Side-chain changes in a nanobody against a bacterial SseB domain

The target was a bacterial SseB protein N-terminal domain-containing protein: MEKLEQFIEEWNENDSETKKAFIEIMEHLKAMEGIKLDFIARPGVSYSLRPRHPGQEKRPLFAMADVIDDDPEARWLSVCFYEDMITDPDEMGDLIPGGLLGSDGYCFDLDEYDAEGVIYLKDRLTEAYKRASE

The starting nanobody, numbered sequentially like the target: QVQLQESGGGLVQPGGSLRLSCTASESLSRINLMGWYRQISGKERELVARIDLRSDFTDYSDSVKGRFTITRDNTKNTVYLQMNSLKRGDTAVYYCNAIQRRRGGYDDIWGQGTQVTVSS

Backbone model:
């Protein structure tokens, strides 16, 4: 988690405010009881926040919240799920090959701050958390 | 955009072995998923093996489990497919594939293909 805090400090926010969106998603995850958060940094590629619940027997995580760093001046977010752990009532997601570790992921992309979009992602994260804790 | 170069194909007798190589033009750390697909003449391209370069999780088609092994060498930016106990039904063009995330989706990148022929 020290590397996560350093990444946040070193990230210069721009007009898209994707840092703001990531912080809100990160704080939502940190507020979930009984989860483990891993942070994996791949500079120039992605920064990955990986929640898991100890009750999960087969899956190593229940979501993957990535900051895509292919252009550090224009970072964007991709939050990926196992398709069977969430619903997508607004049809905002897409299935991405290898979007999760070792499997395809159902992913939601955000390239600028959008309060409704962040709320929608938080709802998906809550769905996945509930499924993982059952 | 990453580019892929395959090598190692050729003619081999049933029961023999080959090793395919796929070298990426970028560090493997910048690629999410690499793998091998094959196209048997007259059929659609099918998965053979793939590796998640972030976790080393692997996935194999049932027809090659126990005979084929996918591995990586980060220092050479290369993924290998070791093919053992080859059968006539393994004859195909083998294609390397890479998945790299980009804004709004992903890049689905393919090599040129390399022929593997299993024949007496």
């Amino acid at each position: 988690m020290e590397k996560l805090e350093q990444f946040i400090e070193e990230w210069n926010e721009n007009d898209s405010e994707t840092k703001k969106a990531f912080i809100e998603i990160m704080e939502h995850l940190k507020a979930m009881e009984g989860i483990k958060l891993d942070f994996i940094a791949r500079p120039g590629v992605s920064y990955s926040l990986r929640p898991r619940h100890p009750g999960q027997e087969k899956r190593p995580l229940f979501a993957m919240a990535d900051v895509i760093d292919d252009d550090p001046e224009a970072r964007w977010l991709s939050v990926c799920f196992y398709e069977d752990m969430i619903t997508d009532p607004d049809e905002m997601g897409d299935l991405i090959p290898g979007g999760l570790l070792g499997s395809d992921g159902y992913c939601f992309d955000l390239d600028e701050y959008d309060a409704e979009g962040v709320i929608y992602l938080k709802d998906r994260l809550t769905e996945a958390y509930k499924r993982a804790s059952e | 955009q990453v580019q892929l170069q395959e090598s190692g194909g050729g003619l081999v007798q049933p029961g023999g072995s080959l090793r395919l190589s796929c070298t990426a033009s970028e560090s493997l750390s910048r690629i999410n998923l690499m793998g091998w697909y094959r196209q048997i003449s007259g059929k659609e391209r099918e998965l053979v093996a793939r590796i998640d370069l972030r976790s080393d999780f692997t996935d194999y088609s049932d027809s090659v489990k126990g005979r084929f092994t996918i591995t990586r060498d980060n220092t050479k930016n290369t993924v290998y497919l070791q093919m053992n106990s080859l059968k006539r039904g393994d004859t195909a063009v083998y294609y390397c594939n890479a998945i790299q995330r980009r804004r709004g989706g992903y890049d689905d990148i393919w090599g040129q293909g390399t022929q593997v022929t299993v024949s007496s």

All structures and outcomes here came from computational prediction, not from laboratory measurement.

The first variant, Arg54Leu + Arg102Trp + Gly105Ser, was predicted to bind far more weakly than the starting design. In CDR2, Arg54 had rested against target Arg42 and hydrogen-bonded to the backbone of target Gly98 and Leu100, bonds a leucine side chain cannot make. The two CDR3 residues had only grazed the target. No reliable complex emerged, leaving the cause uncertain.

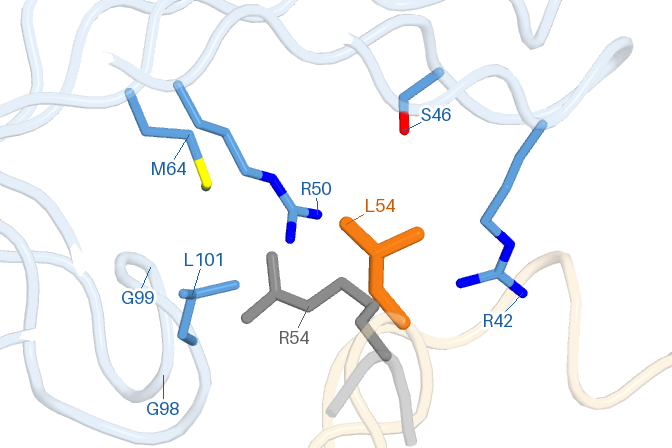
Arg54Leu near target Arg42 and Gly98, with the old side chain gray, the new one orange and target residues blue. Here and below, any dashes link polar atoms that lie close in one sampled model; a bond that most other predictions lack is treated as absent in the text.

Leu33Val left predicted binding about the same. The shorter CDR1 side chain traded contact with target Pro97 for neighboring Gly98, apparently an even exchange. The starting design remained the current lead.

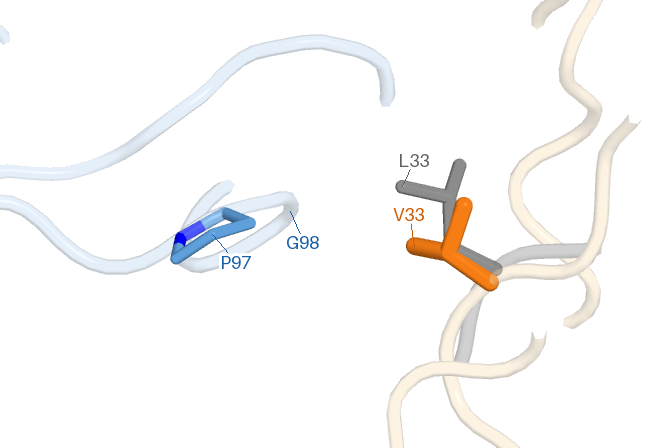
Leu33Val beside target Pro97 and Gly98.

Phe57Tyr also made little difference to predicted binding and was not kept. Either CDR2 ring lay against target Leu101 and Gly102, and the added hydroxyl found no evident partner.

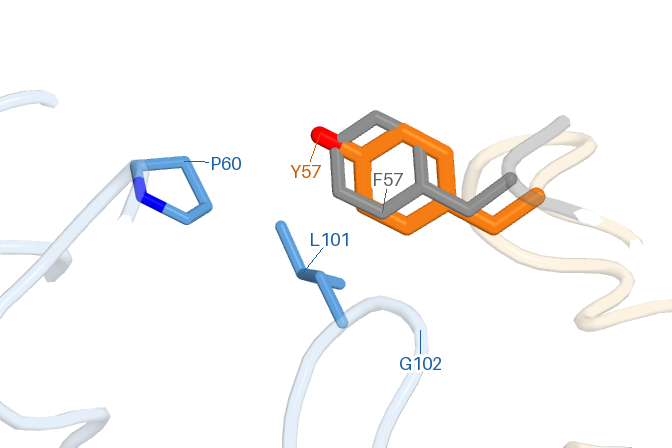
Phe57Tyr beside target Leu101 and Gly102.

Leu33Val + Arg101Gln + Arg103Pro was predicted to bind more tightly and became the current lead. In CDR3, Gln101 preserved the arginine's contact with target Trp76 and hydrogen bond to Ser78, but gave up Ile96 and a salt bridge to Asp109. Pro103 lost a hydrogen bond to the target's Ala74 backbone and settled against Trp76 and Asp111. Val33 again met target Gly98.

The nanobody also shifted: its Gly104 backbone now bonded to target Asp109, while its Arg54 released the target's Gly98 and Leu100. Since Leu33Val alone had been neutral, the CDR3 pair probably mattered, perhaps because proline stiffened the loop into a suitable shape.

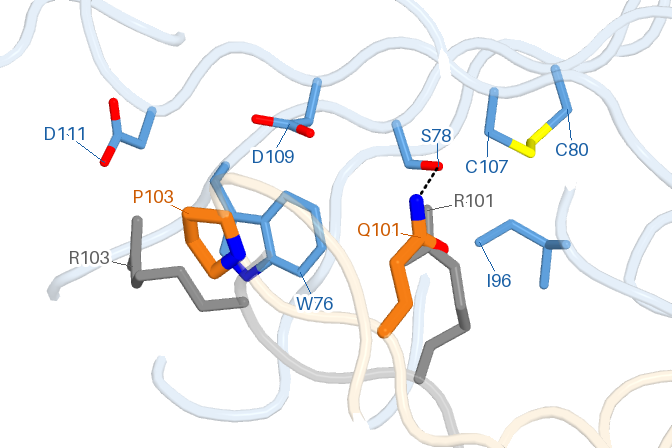
Arg101Gln and Arg103Pro among target Trp76, Ser78, Asp109 and Asp111.

With Ser29Ile + Leu53Glu + Phe57Leu, predicted binding became much weaker. Ile29 in CDR1 and Glu53 in CDR2 scarcely reached the target, and glutamate formed no salt bridge with nearby target Arg42. Leu57 still met target Leu101. Binder Arg50 lost target Gly98, while binder Arg54 gained a salt bridge to target Asp66. These contacts did not explain so large a drop.

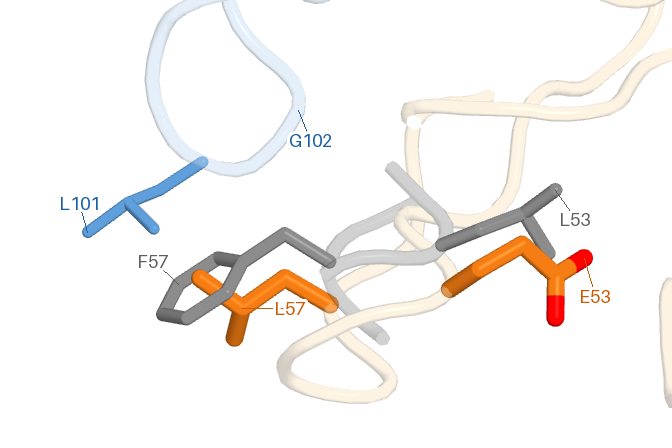
Phe57Leu and Leu53Glu, with target Leu101 and Gly102.

Asp52Leu + Arg54Gln + Gly105Tyr was predicted to bind far more weakly than the current lead and gave no trustworthy pose. Leucine could not replace the hydrogen bond from CDR2 Asp52 to the target's Leu101 backbone. Arg54 had bonded through its own backbone to target Arg42, and tyrosine added bulk where Gly105 had skimmed target Asp94 and Asp109. Any of the three could have contributed.

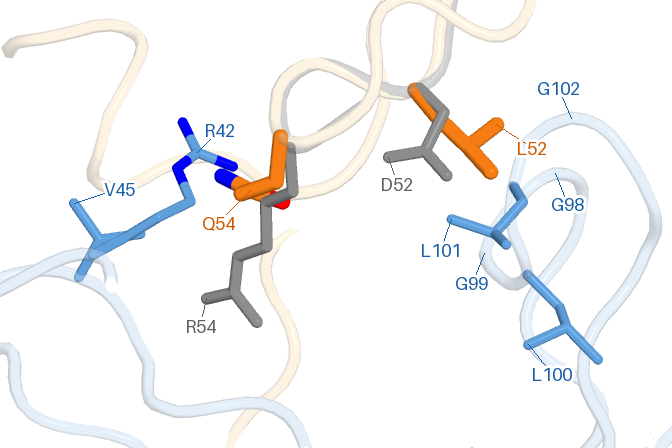
Asp52Leu and Arg54Gln laid onto the earlier design's pose, near target Arg42, Leu101 and Gly102.

Predicted binding also fell sharply for Leu53Tyr + Arg102Lys. Leu53 had only brushed target Arg42, and Arg102 target Trp76 and Asp109, yet the variant could not be docked with confidence. Such light contacts offered no clear explanation.

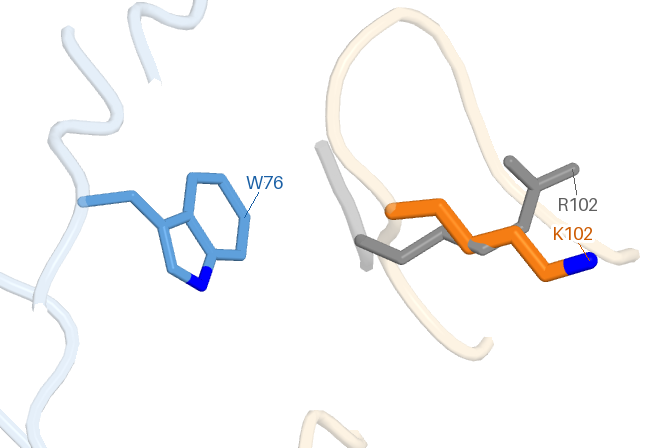
Arg102Lys near target Trp76.

Ser29Asn + Asp107Asn was predicted to bind more tightly, and both changes entered the current lead. Asn29 packed against target Val45, which the shorter serine had hardly reached. CDR3 position 107 had no consistent target contact either way, though removing a negative charge may have suited this acidic target. Their contributions were not separated.

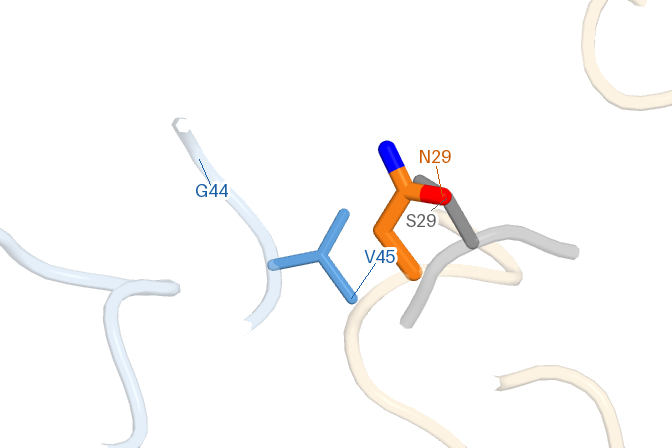
Ser29Asn beside target Gly44 and Val45.

Pro103Leu weakened predicted binding and was dropped. Leucine kept target Trp76 and Asp111 and added Asp109, but binder Arg54 lost its backbone bond to target Arg42, leaving their positive charges close together. Binder Arg50 and Ile99 also lost packing. Proline's value may therefore have lain in shaping the loop.

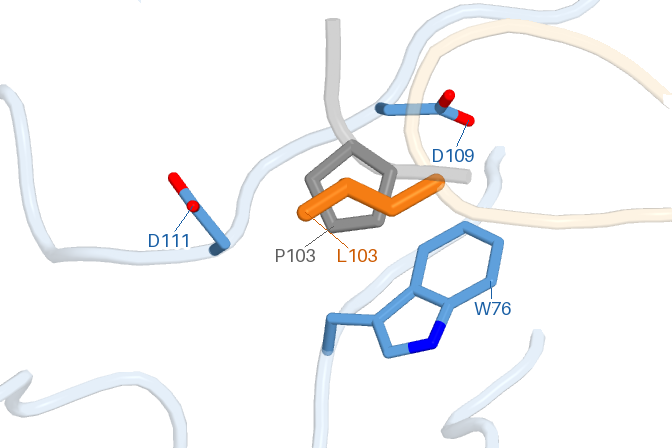
Pro103Leu among target Trp76, Asp109 and Asp111.

Asp52Tyr + Gln101Phe + Gly104Ser was predicted to bind much more weakly, with no dependable pose. Each change struck a hydrogen-bonding residue: Asp52 had held the backbone of target Leu101 and Gly102, Gln101 target Ser78, and the Gly104 backbone target Asp109. Aromatic rings probably suited the first two sites poorly, and serine may have restricted a bend that glycine allowed.

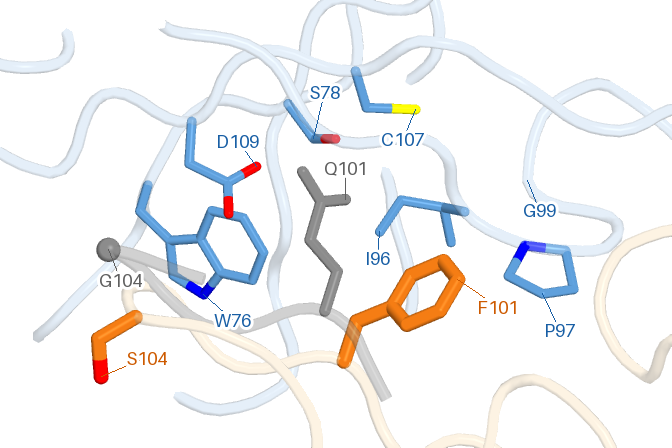
Gln101Phe and Gly104Ser near target Trp76, Ser78 and Asp109.

For Tyr106Ile, the prediction was tighter binding, making it the current lead. This CDR3 position touched target Asp94 and Ile96 before and after, while binder Ile99 lost contact with target Ile96. A compact hydrophobic side chain may have fitted this strand surface better, although no added contact accounted for the gain.

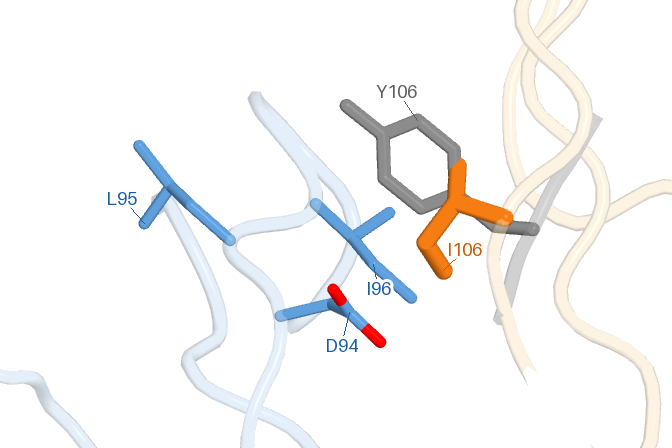
Tyr106Ile beside target Asp94 and Ile96.

Asp52Phe + Gln101Leu was predicted to bind far more weakly and yielded no credible complex. In the current lead, Gln101 lay against target Trp76 and Ile96 and hydrogen-bonded to Ser78 and the Phe108 backbone. Leucine is similar in size but lacks the amide, and phenylalanine could not reproduce Asp52's bonds. Both changes plausibly left polar target groups without partners.

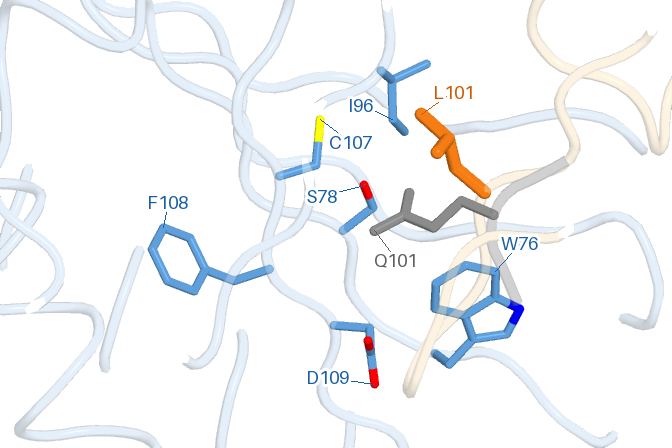
Gln101Leu laid onto the earlier design's pose, among target Trp76, Ser78 and Phe108.

Weaker binding was predicted for Leu53Ile + Phe57Leu + Ile106Thr. Position 53 still barely reached target Arg42, and Leu57 kept target Leu101 but lost Gly102. Thr106 gained a hydrogen bond to target Asp94 while surrendering Ile96, which binder Ile99 picked up. The new bond apparently did not repay the reduced packing at 57 and 106.

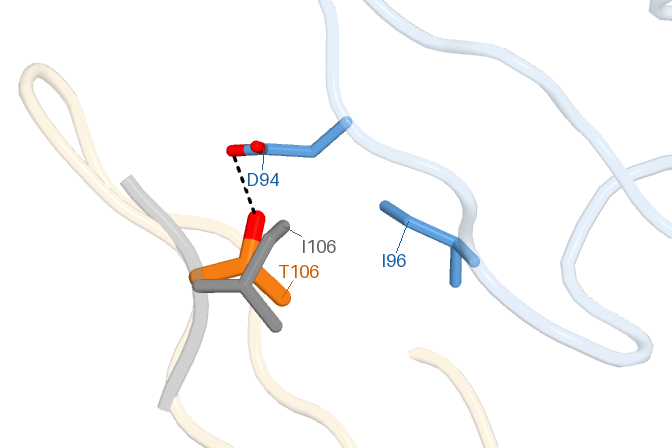
Ile106Thr beside target Asp94 and Ile96.

Leu53Ile + Arg54Tyr was predicted to bind much more weakly. Ile53 remained peripheral, while Tyr54 kept the backbone bond to target Arg42 and added packing on Val45 and Ile68. However, binder Asp52 lost its bond to target Gly102, and binder Arg102 left target Trp76. Accommodating the ring may have disturbed both loops.

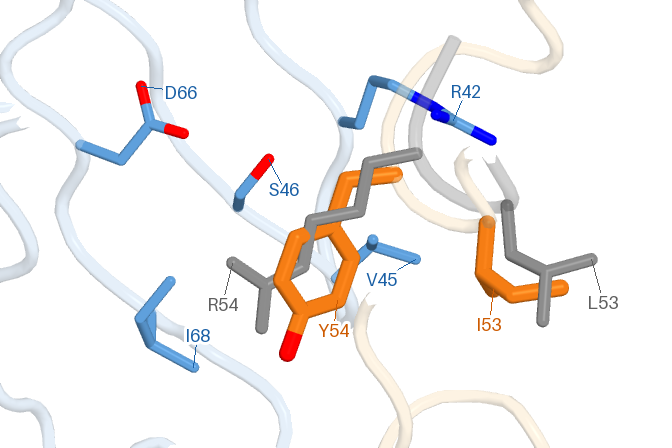
Arg54Tyr and Leu53Ile near target Arg42, Val45 and Ile68.

Ile99Val + Pro103Lys + Gly105Ser brought a steep fall in predicted binding. The smaller Val99 in CDR3 lost target Pro97, Lys103 formed a salt bridge with target Asp111 but left Trp76, and Ser105 merely grazed target Asp94. Binder Asp52, Ser55 and Arg102 lost contacts with target Gly102, Leu101 and Asp70, respectively. One new charge pair evidently could not offset these scattered losses.

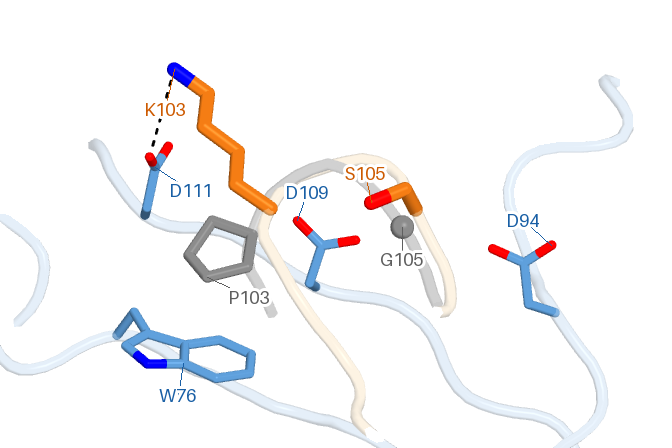
Pro103Lys and Gly105Ser near target Trp76, Asp94 and Asp111.

The best design carried Ser29Asn + Leu33Val + Arg101Gln + Arg103Pro + Tyr106Ile + Asp107Asn. It had a confidently modelled interface and was predicted to bind far more tightly than the start: QVQLQESGGGLVQPGGSLRLSCTASESLNRINVMGWYRQISGKERELVARIDLRSDFTDYSDSVKGRFTITRDNTKNTVYLQMNSLKRGDTAVYYCNAIQQRPGGINDIWGQGTQVTVSS

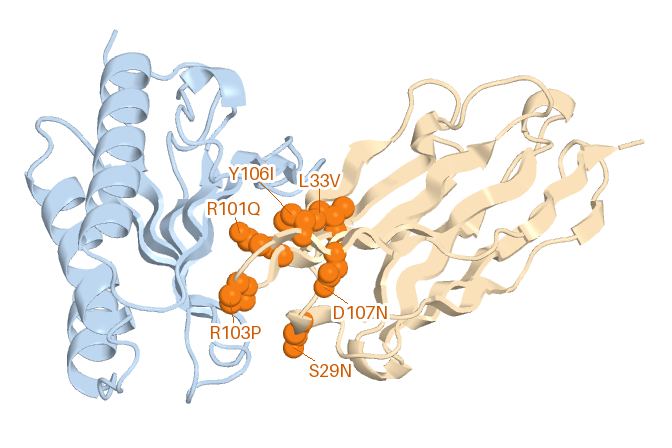
The final complex, with the target pale blue, the nanobody pale orange and changed side chains as orange spheres.

For this target, the predictions favored a CDR3 fitted to the strands around Trp76, Ser78 and Ile96. On the binder, that meant a hydrogen-bonding glutamine at 101, proline at 103, glycine at 104 with its backbone facing target Asp109, and hydrophobic isoleucine at 106. The target loop from Pro97 to Asp104 was held by binder Asp52's hydrogen bonds, Arg50's salt bridge, and packing from Val33, Ile99 and an aromatic ring at 57. At the edge, binder Asn29 met target Val45, and binder Arg30 and Arg102 paired with target Asp70.

The predictions argued against replacing binder Pro103, putting hydrophobic side chains at 52 or 101, or altering Leu53, Arg54 or Gly105, although only the first was tested alone. Extra contacts were generally a poor trade when existing hydrogen bonds and packing were lost.